Reading the interface of a minibinder for a putative NAD(P)H nitroreductase

We start with this helical minibinder of 66 residues: MPDDYRDERFQERLFERFVNNGFELNERELREFVDWFFRKMDIEDPRERREIRRVFRRFLRRFQRR

It sits against a putative NAD(P)H nitroreductase from Bacillales, or possibly one domain of it: MTKHTFSEHVIDVIQERRTIKRFKSDSIPVDTIKELLDVAVWAPNHKMREPWRFLLFAGEGRRKLAEAIAADIGKDNKFESGILHNPIQLLVVMEEDPRQAVWDEDFAAVSALVQNFMLAAWSKGIGTFWVTKPFLYSPKFRKCLGIQPGEKVIGMIYAGYPDVIPESRSRTPVADKLTLIDK

Here is the predicted structure of the unmutated complex.
């Protein structure tokens, strides 16, 4: 039985995580990515709808993702090198609902899952880059990868060991955006 | 209270969202979209299905002109 403990380390991970755009070529075991996803699915999601599924591209399988992109924007496109030289791509797909209120809840849940994934990855020394490029929404890309009617691609996530970790950028103080209503 | 899926404003917003997600403007894609809609909203009545298909086909033709 796992003993529950509170850890200040999560705060460090949240504040220290960086978007990593340059990765080492070293592979990441697929089982490590699966373990990170098993953590990420603990995102809150209304009525336990779990409105997500994943396409994981690794090894030679990354070539299928490059082909799907090329189906939309042509061969020798600027994304091909990144796909083939970065060890992991994860496509995150949301199961949609026609009702907007349900859709909003599910979009929030999948977005929370993606953040969980990026934080869990960072805690294991794995950098991520969440990409939302137009080709993700093209009919040719969708058909090539079997994205069905009633599904939305939330994003493509690169994962790998960081080659360059950028400096942090400051945030606007919360006080500038906070209204206290205590009376 | 159930969403009013018979409301054409609801239907048009939904169709537009589907187009923005990469829906290809053709009859095959329309049929797949409408079948998904019937499943999610549990719409089984044949007369209601025919009316909804007619409305969505009208949207398809409007979007194709753009």
């Amino acid at each position: 039985m796992t003993k529950h403990t509170f850890s200040e380390h999560v705060i460090d991970v949240i504040q220290e995580r960086r978007t990593i755009k340059r990765f080492k070529s070293d592979s990441i075991p697929v089982d490590t990515i699966k373990e990170l996803l098993d953590v990420a699915v603990w995102a809150p999601n209304h009525k336990m709808r779990e409105p997500w599924r994943f396409l994981l591209f690794a090894g030679e399988g990354r070539r299928k993702l490059a082909e799907a992109i090329a189906a939309d924007i042509g061969k020798d496109n600027k994304f091909e090198s990144g796909i083939l030289h970065n060890p992991i791509q994860l496509l995150v797909v949301m199961e949609e609902d026609p009702r907007q209120a349900v859709w909003d809840e599910d979009f929030a849940a999948v977005s929370a899952l993606v953040q969980n994934f990026m934080l869990a990855a960072w805690s294991k020394g794995i950098g991520t880059f969440w990409v939302t490029k137009p080709f993700l929404y093209s009919p040719k890309f969708r058909k090539c990868l079997g994205i069905q009617p009633g599904e939305k691609v939330i994003g493509m996530i690169y994962a790998g060991y960081p080659d360059v970790i950028p400096e942090s950028r400051s945030r606007t103080p919360v006080a500038d955006k906070l209204t206290l209503i205590d009376k | 209270m159930p969403d009013d899926y018979r409301d054409e404003r609801f239907q048009e917003r939904l169709f537009e969202r589907f187009v923005n997600n990469g829906f290809e403007l053709n009859e095959r894609e329309l049929r797949e979209f409408v079948d998904w809609f019937f499943r999610k909203m549990d719409i089984e009545d044949p007369r209601e299905r025919r009316e909804i298909r007619r409305v969505f086909r009208r949207f398809l033709r409007r979007f194709q002109r753009r």

All structures and binding changes here are computed, not measured in a laboratory.

The binder's first two helices gather around the target loop from E96 to R99. Binder residues F10, L14, W36, F37, K40 and M41 all rest against the target's P98, while binder R17 forms a salt bridge with E96 and a hydrogen bond to the backbone of D97. Nearby, G22, in the loop between those helices, uses its backbone to hydrogen-bond with target Y137 and R142, and binder E32 and W36 lean on target P149. This design is our first baseline, and any mutant that beats the baseline replaces it. Substitutions always refer to the binder.

Are G22I, F33V and F37L together likely to harm binding?

Prediction: Yes, likely harmful. In the baseline, G22 bonds to target Y137 and R142, F33 grazes P149, and F37 covers P98. The mutant cannot be placed reliably. A branched isoleucine may strain a turn suited to glycine, and the smaller side chains may leave gaps, but we cannot separate these effects.

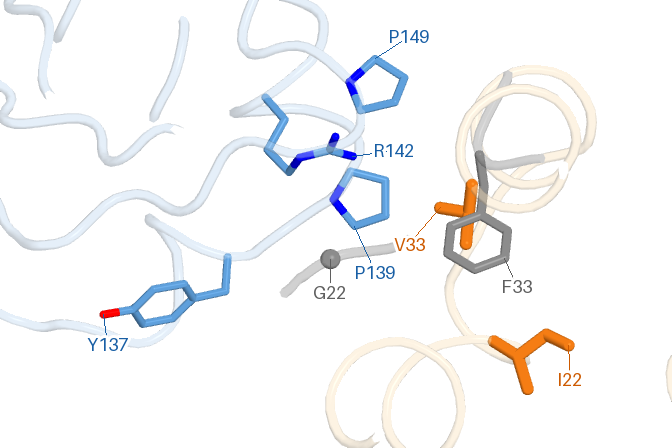
G22I and F33V, laid onto the earlier pose near target Y137, P139, R142 and P149, with old side chains gray, new ones orange and target residues blue. The close-ups each come from a single predicted structure, whose polar contacts are dashed; some don't hold up in repeat predictions, and the text doesn't count them.

Could you say whether L14V is a favourable change for binding?

Prediction: Yes, favourable. Valine in the first helix meets target P98 as leucine does, and binder R17 gains a hydrogen bond to target Q100. Perhaps the shorter side chain lets the helix settle more comfortably against the loop. L14V joins the baseline.

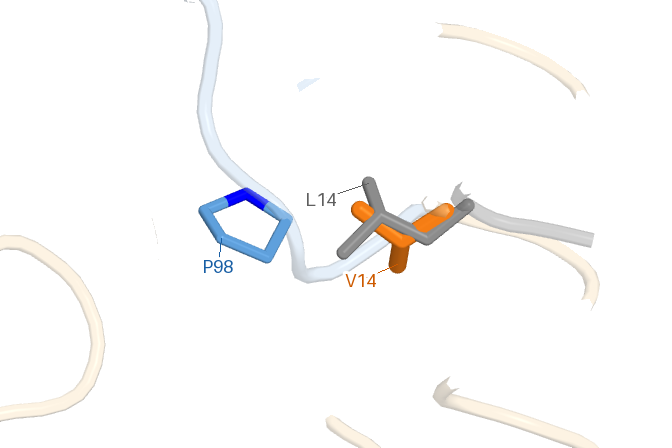
L14V beside target P98.

Is K40I favourable or unfavourable for binding?

Prediction: Unfavourable. K40, in the second helix, lies against target P98, and with isoleucine no dependable pose emerges. This stretch of the target is acidic, so a flexible, positive side chain plausibly suits it better than a stiff, uncharged one.

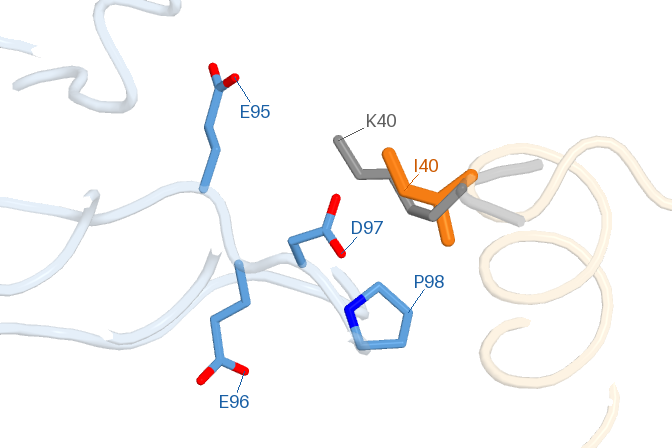
K40I beside target E95, E96, D97 and P98.

N21D with F33W: keep or toss, binding-wise?

Prediction: Keep; binding improves. Position 21 trades a hydrogen bond with target E96 for an awkward meeting of negative charges, and W33, like the phenylalanine, only brushes P149. Binder W36 gains packing against target P149, while F23 loses its contact with Q148 and E32 its hold on P149. These contacts do not readily explain the gain. Both substitutions go forward.

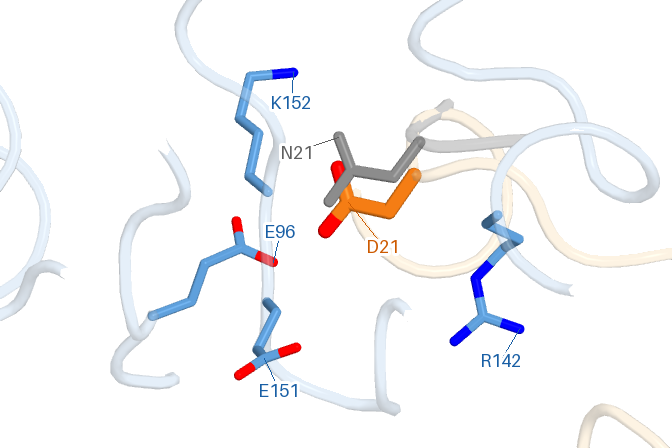
N21D among target E96, R142, E151 and K152.

Would you expect R17A, F23R, W36H and F37I to harm binding?

Prediction: Yes, likely very harmful. Baseline R17 hydrogen-bonds to target D97, P98 and Q100; F23 rests on R142 and P149; W36 spans the P98 and P149 loops; and F37 lies against P98. The mutant has no trustworthy pose. Stripping away so much hydrogen bonding and aromatic surface probably undoes the interface, though no single substitution can be blamed.

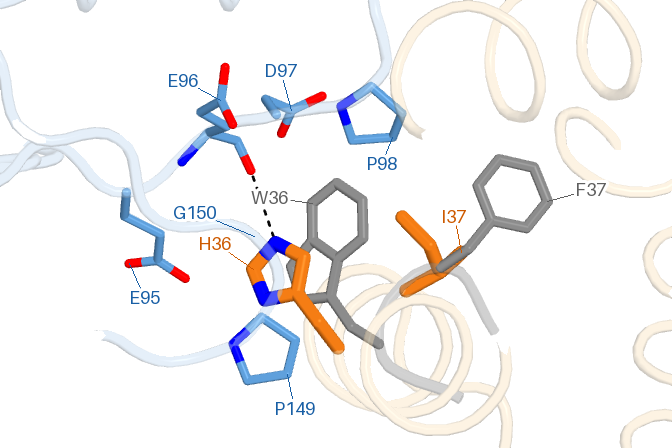
W36H and F37I beside target E95 to P98, P149 and G150.

Do G22H, E24Q and E29D make a favourable change?

Prediction: No, unfavourable. Position 22 loses its backbone hydrogen bonds to target Y137 and R142, Q24 merely skims P139 where glutamate packs against it, and D29 gives up the salt bridge to K143. Histidine may distort the turn and aspartate may be too short, loosening this edge of the interface.

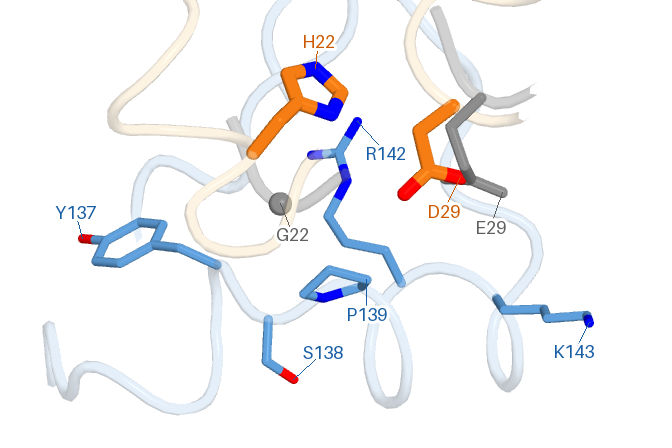
G22H and E29D near target Y137, P139, R142 and K143.

Which way do D3F, F15L and K40R move binding, favourably or unfavourably?

Prediction: Very unfavourably. In the baseline, D3 rests on target R99, F15 has no lasting target contact, and K40 now forms a salt bridge with E95 while lying along D97 and P98. No reliable arrangement appears for the mutant. Arginine keeps the charge but may fit poorly; losing the acid beside R99 or disturbing the binder's own packing could also matter.

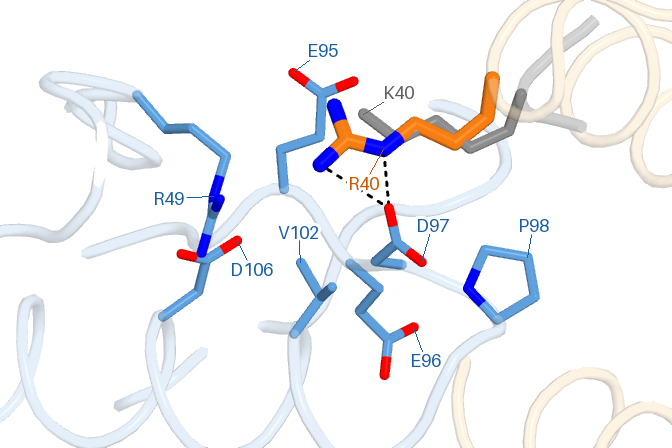
K40R with target R49, E95 to P98, V102 and D106.

D21E, G22D and M41F: keep or toss?

Prediction: Toss; binding worsens greatly. Baseline D21 sits near target E96, G22 bonds to Y137 and R142, and M41 fits against P98 and R99. The mutant's placement is uncertain. It adds an acid at the glycine turn and swaps a pliable methionine for a rigid ring, either of which could spoil the fit.

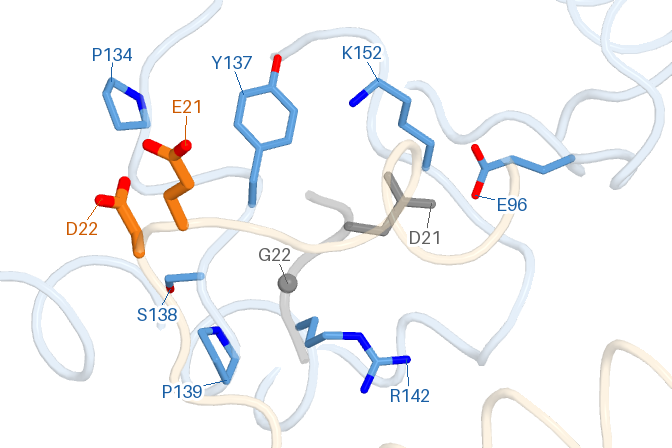
G22D and D21E, laid onto the earlier pose near target E96, Y137, R142 and K152.

Is V14Y with K40I likely to be harmful?

Prediction: Yes, likely severely so. Both original residues touch target P98, and isoleucine cannot keep the lysine's salt bridge to E95. There is no credible new pose to inspect. We have seen K40I fare badly alone, and tyrosine may add crowding at a position where a smaller residue helps.

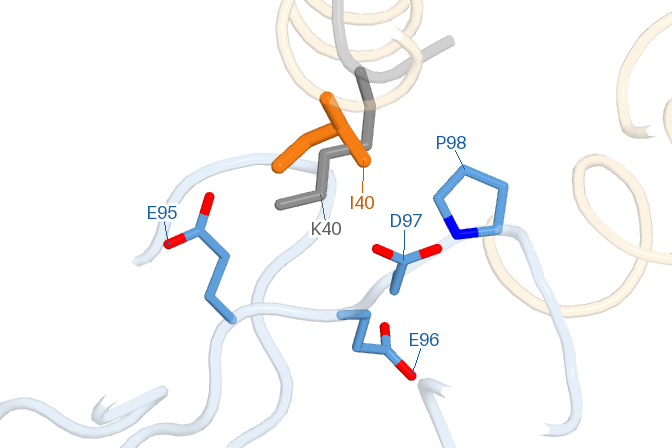
K40I next to the target stretch from E95 to P98.

Can you tell whether M41N alone is favourable?

Prediction: It is strongly unfavourable. Methionine, late in the second helix, lies across target P98 and R99, and with asparagine the binder finds no convincing position. A short polar amide is probably a poor replacement for a long nonpolar chain against a proline ring.

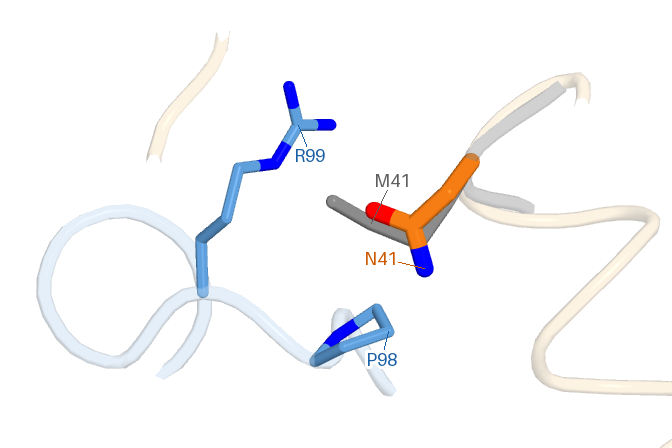
M41N, laid onto the earlier pose beside target P98 and R99.

Would you call R17E favourable or unfavourable?

Prediction: Unfavourable, by a wide margin. Arginine donates hydrogen bonds to target Q100 and the backbone of D97 and P98, and leans on W103. Glutamate cannot donate those bonds and brings negative charge toward an acidic loop, which likely explains why the mutant cannot be positioned with confidence.

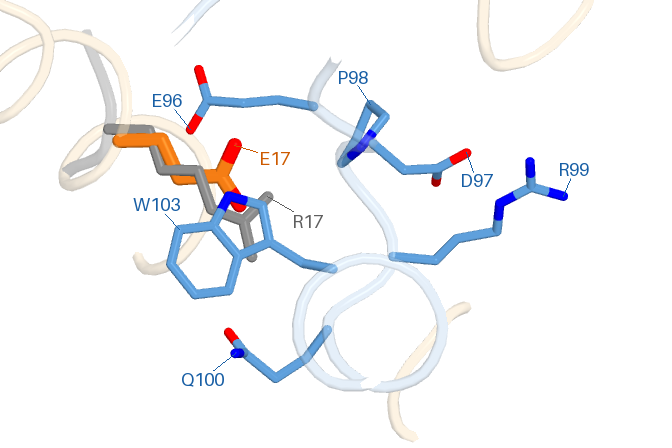
R17E beside target E96 to Q100 and W103.

F18A, E24A and E32R: keep or toss, as far as binding goes?

Prediction: Keep; binding improves greatly. Where E32 hardly reaches target P149, R32 packs against it and hydrogen-bonds to Q148. Position 18 still has no steady partner, and A24 retains the contact with P139. Binder D21 and W33 gain packing on target K152 and P149 respectively, although F23 loses its packing and R17 its hydrogen bond to P98. Arginine's reach is a tempting explanation, but it is not tested alone. All three enter the baseline.

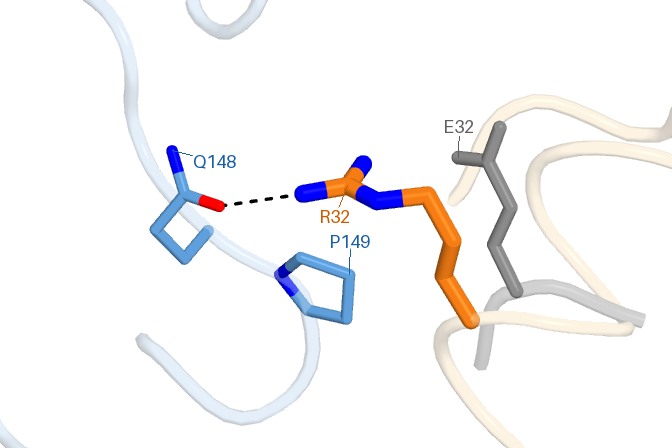
E32R beside target Q148 and P149.

Is W36Y likely to hurt binding?

Prediction: Yes, likely harmful. Tyrosine preserves the hydrogen bond to target E95 and adds one to the backbone of E96, but loses tryptophan's packing on D97 and P98. The broad double ring seems to be worth more here than an extra polar contact.

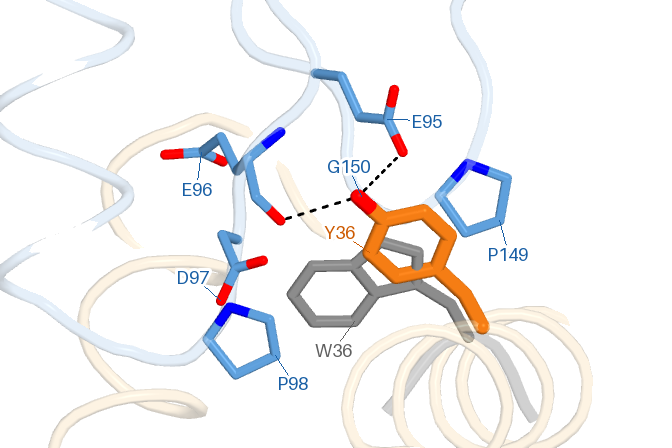
W36Y with target E95 to P98, P149 and G150.

Would you say D3S, F37V and M41F are favourable together?

Prediction: No, strongly unfavourable. Between them, D3, F37 and M41 cover target P98 and R99, and the mutant yields no dependable pose. Valine may leave a hollow while phenylalanine crowds the next turn of the helix, though their individual costs are unknown.

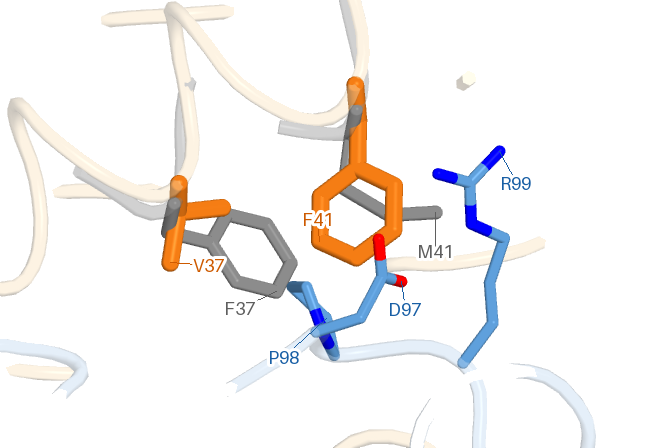
M41F and F37V, laid onto the earlier pose beside target D97, P98 and R99.

Are D21Y, G22R, A24P and R32D favourable or unfavourable as a set?

Prediction: Very unfavourable. Position 21 gives up a salt bridge with target K152 and a backbone hydrogen bond to R142, resting on Y137 instead. R22 and P24 have no steady target contact, and D32 loses the bond to Q148 and most of the contact with P149. Binder R17 also loses its salt bridge to target E96. New packing on P139 and P149 elsewhere apparently cannot make up for these polar losses.

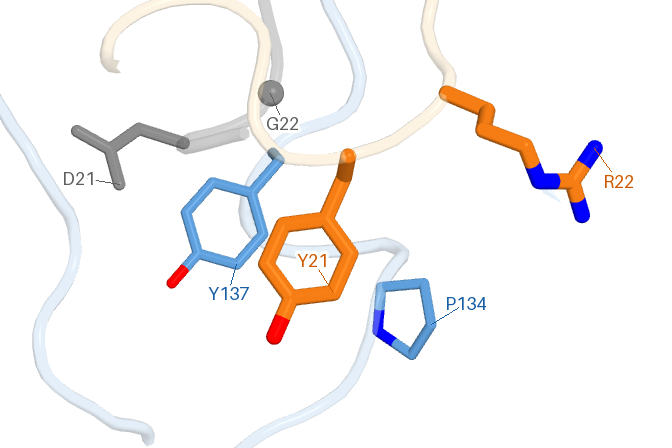
D21Y and G22R near target P134 and Y137, with the old binder laid onto the new pose.

F23L, R28E, I43V and F63Y: do we keep them or toss them?

Prediction: Keep; binding improves. Loop position 23 only grazes target P139 before and after, and the other three make no lasting contact in either form. The contacts leave this result unexplained, although an effect on the binder's own fold is possible. All four are carried forward.

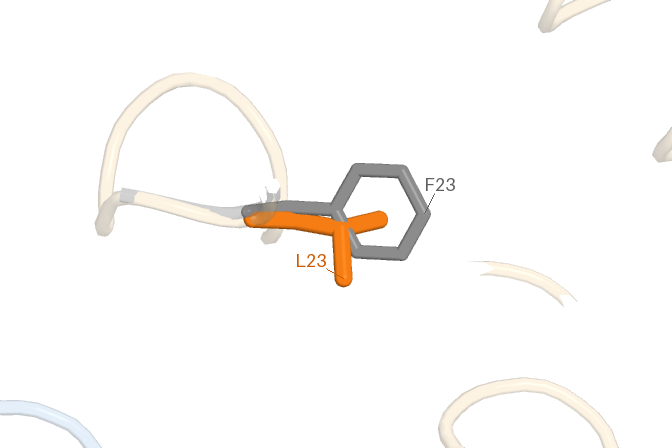
F23L, with no target residue close enough to be drawn.

Should we expect N20G, D21E, G22N and E29D to harm binding?

Prediction: Yes, likely harmful. E21 remains near the negative charge of target E96 but loses aspartate's links to K152 and R142, while the other three positions touch the target lightly at most. Binder R17 loses its salt bridge to E96. Binder R39 gains one to E95 and W36 bonds to the E96 backbone, but these seem insufficient to compensate.

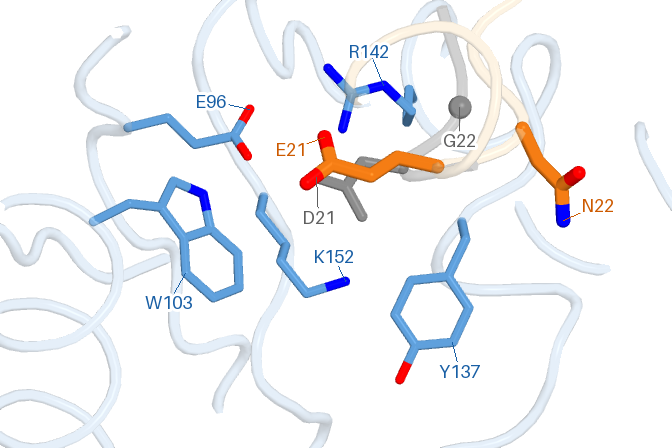
D21E and G22N near target E96, W103, Y137, R142 and K152.

The best design overall therefore carries L14V, F18A, N21D, F23L, E24A, R28E, E32R, F33W, I43V and F63Y. Its interface is modelled with confidence, and it is predicted to bind far better than the starting design.

Its sequence is: MPDDYRDERFQERVFERAVNDGLALNEEELRRWVDWFFRKMDVEDPRERREIRRVFRRFLRRYQRR

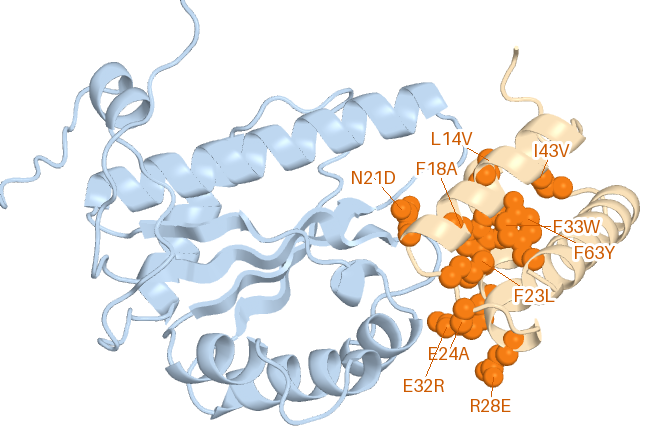
The final complex, with the target pale blue, the binder pale orange and side chains that differ from the start as orange spheres.

What, then, does this target want? The predictions favour a close nonpolar fit around its P98, supplied by binder F10, a compact V14, a broad W36, an aromatic F37 and a flexible M41. They also favour positive side chains beside the acidic run from E95 to D97: arginine at binder position 17, which also reaches target Q100 and W103, and lysine at 40. Single substitutions support the choices at 14, 17, 36, 40 and 41 most directly.

At the neighbouring patch, the evidence comes from combined substitutions and is less certain. There the predictions favour binder R32 against target Q148 and P149, W33 beside P149, D21 paired with K152, and glycine at 22, since every mutant replacing it fares worse. Across the interface, they argue against an acid at binder position 17, isoleucine at 40, a short polar residue at 41, and smaller side chains at 36 or, more tentatively, 37 that risk uncovering the target's P98.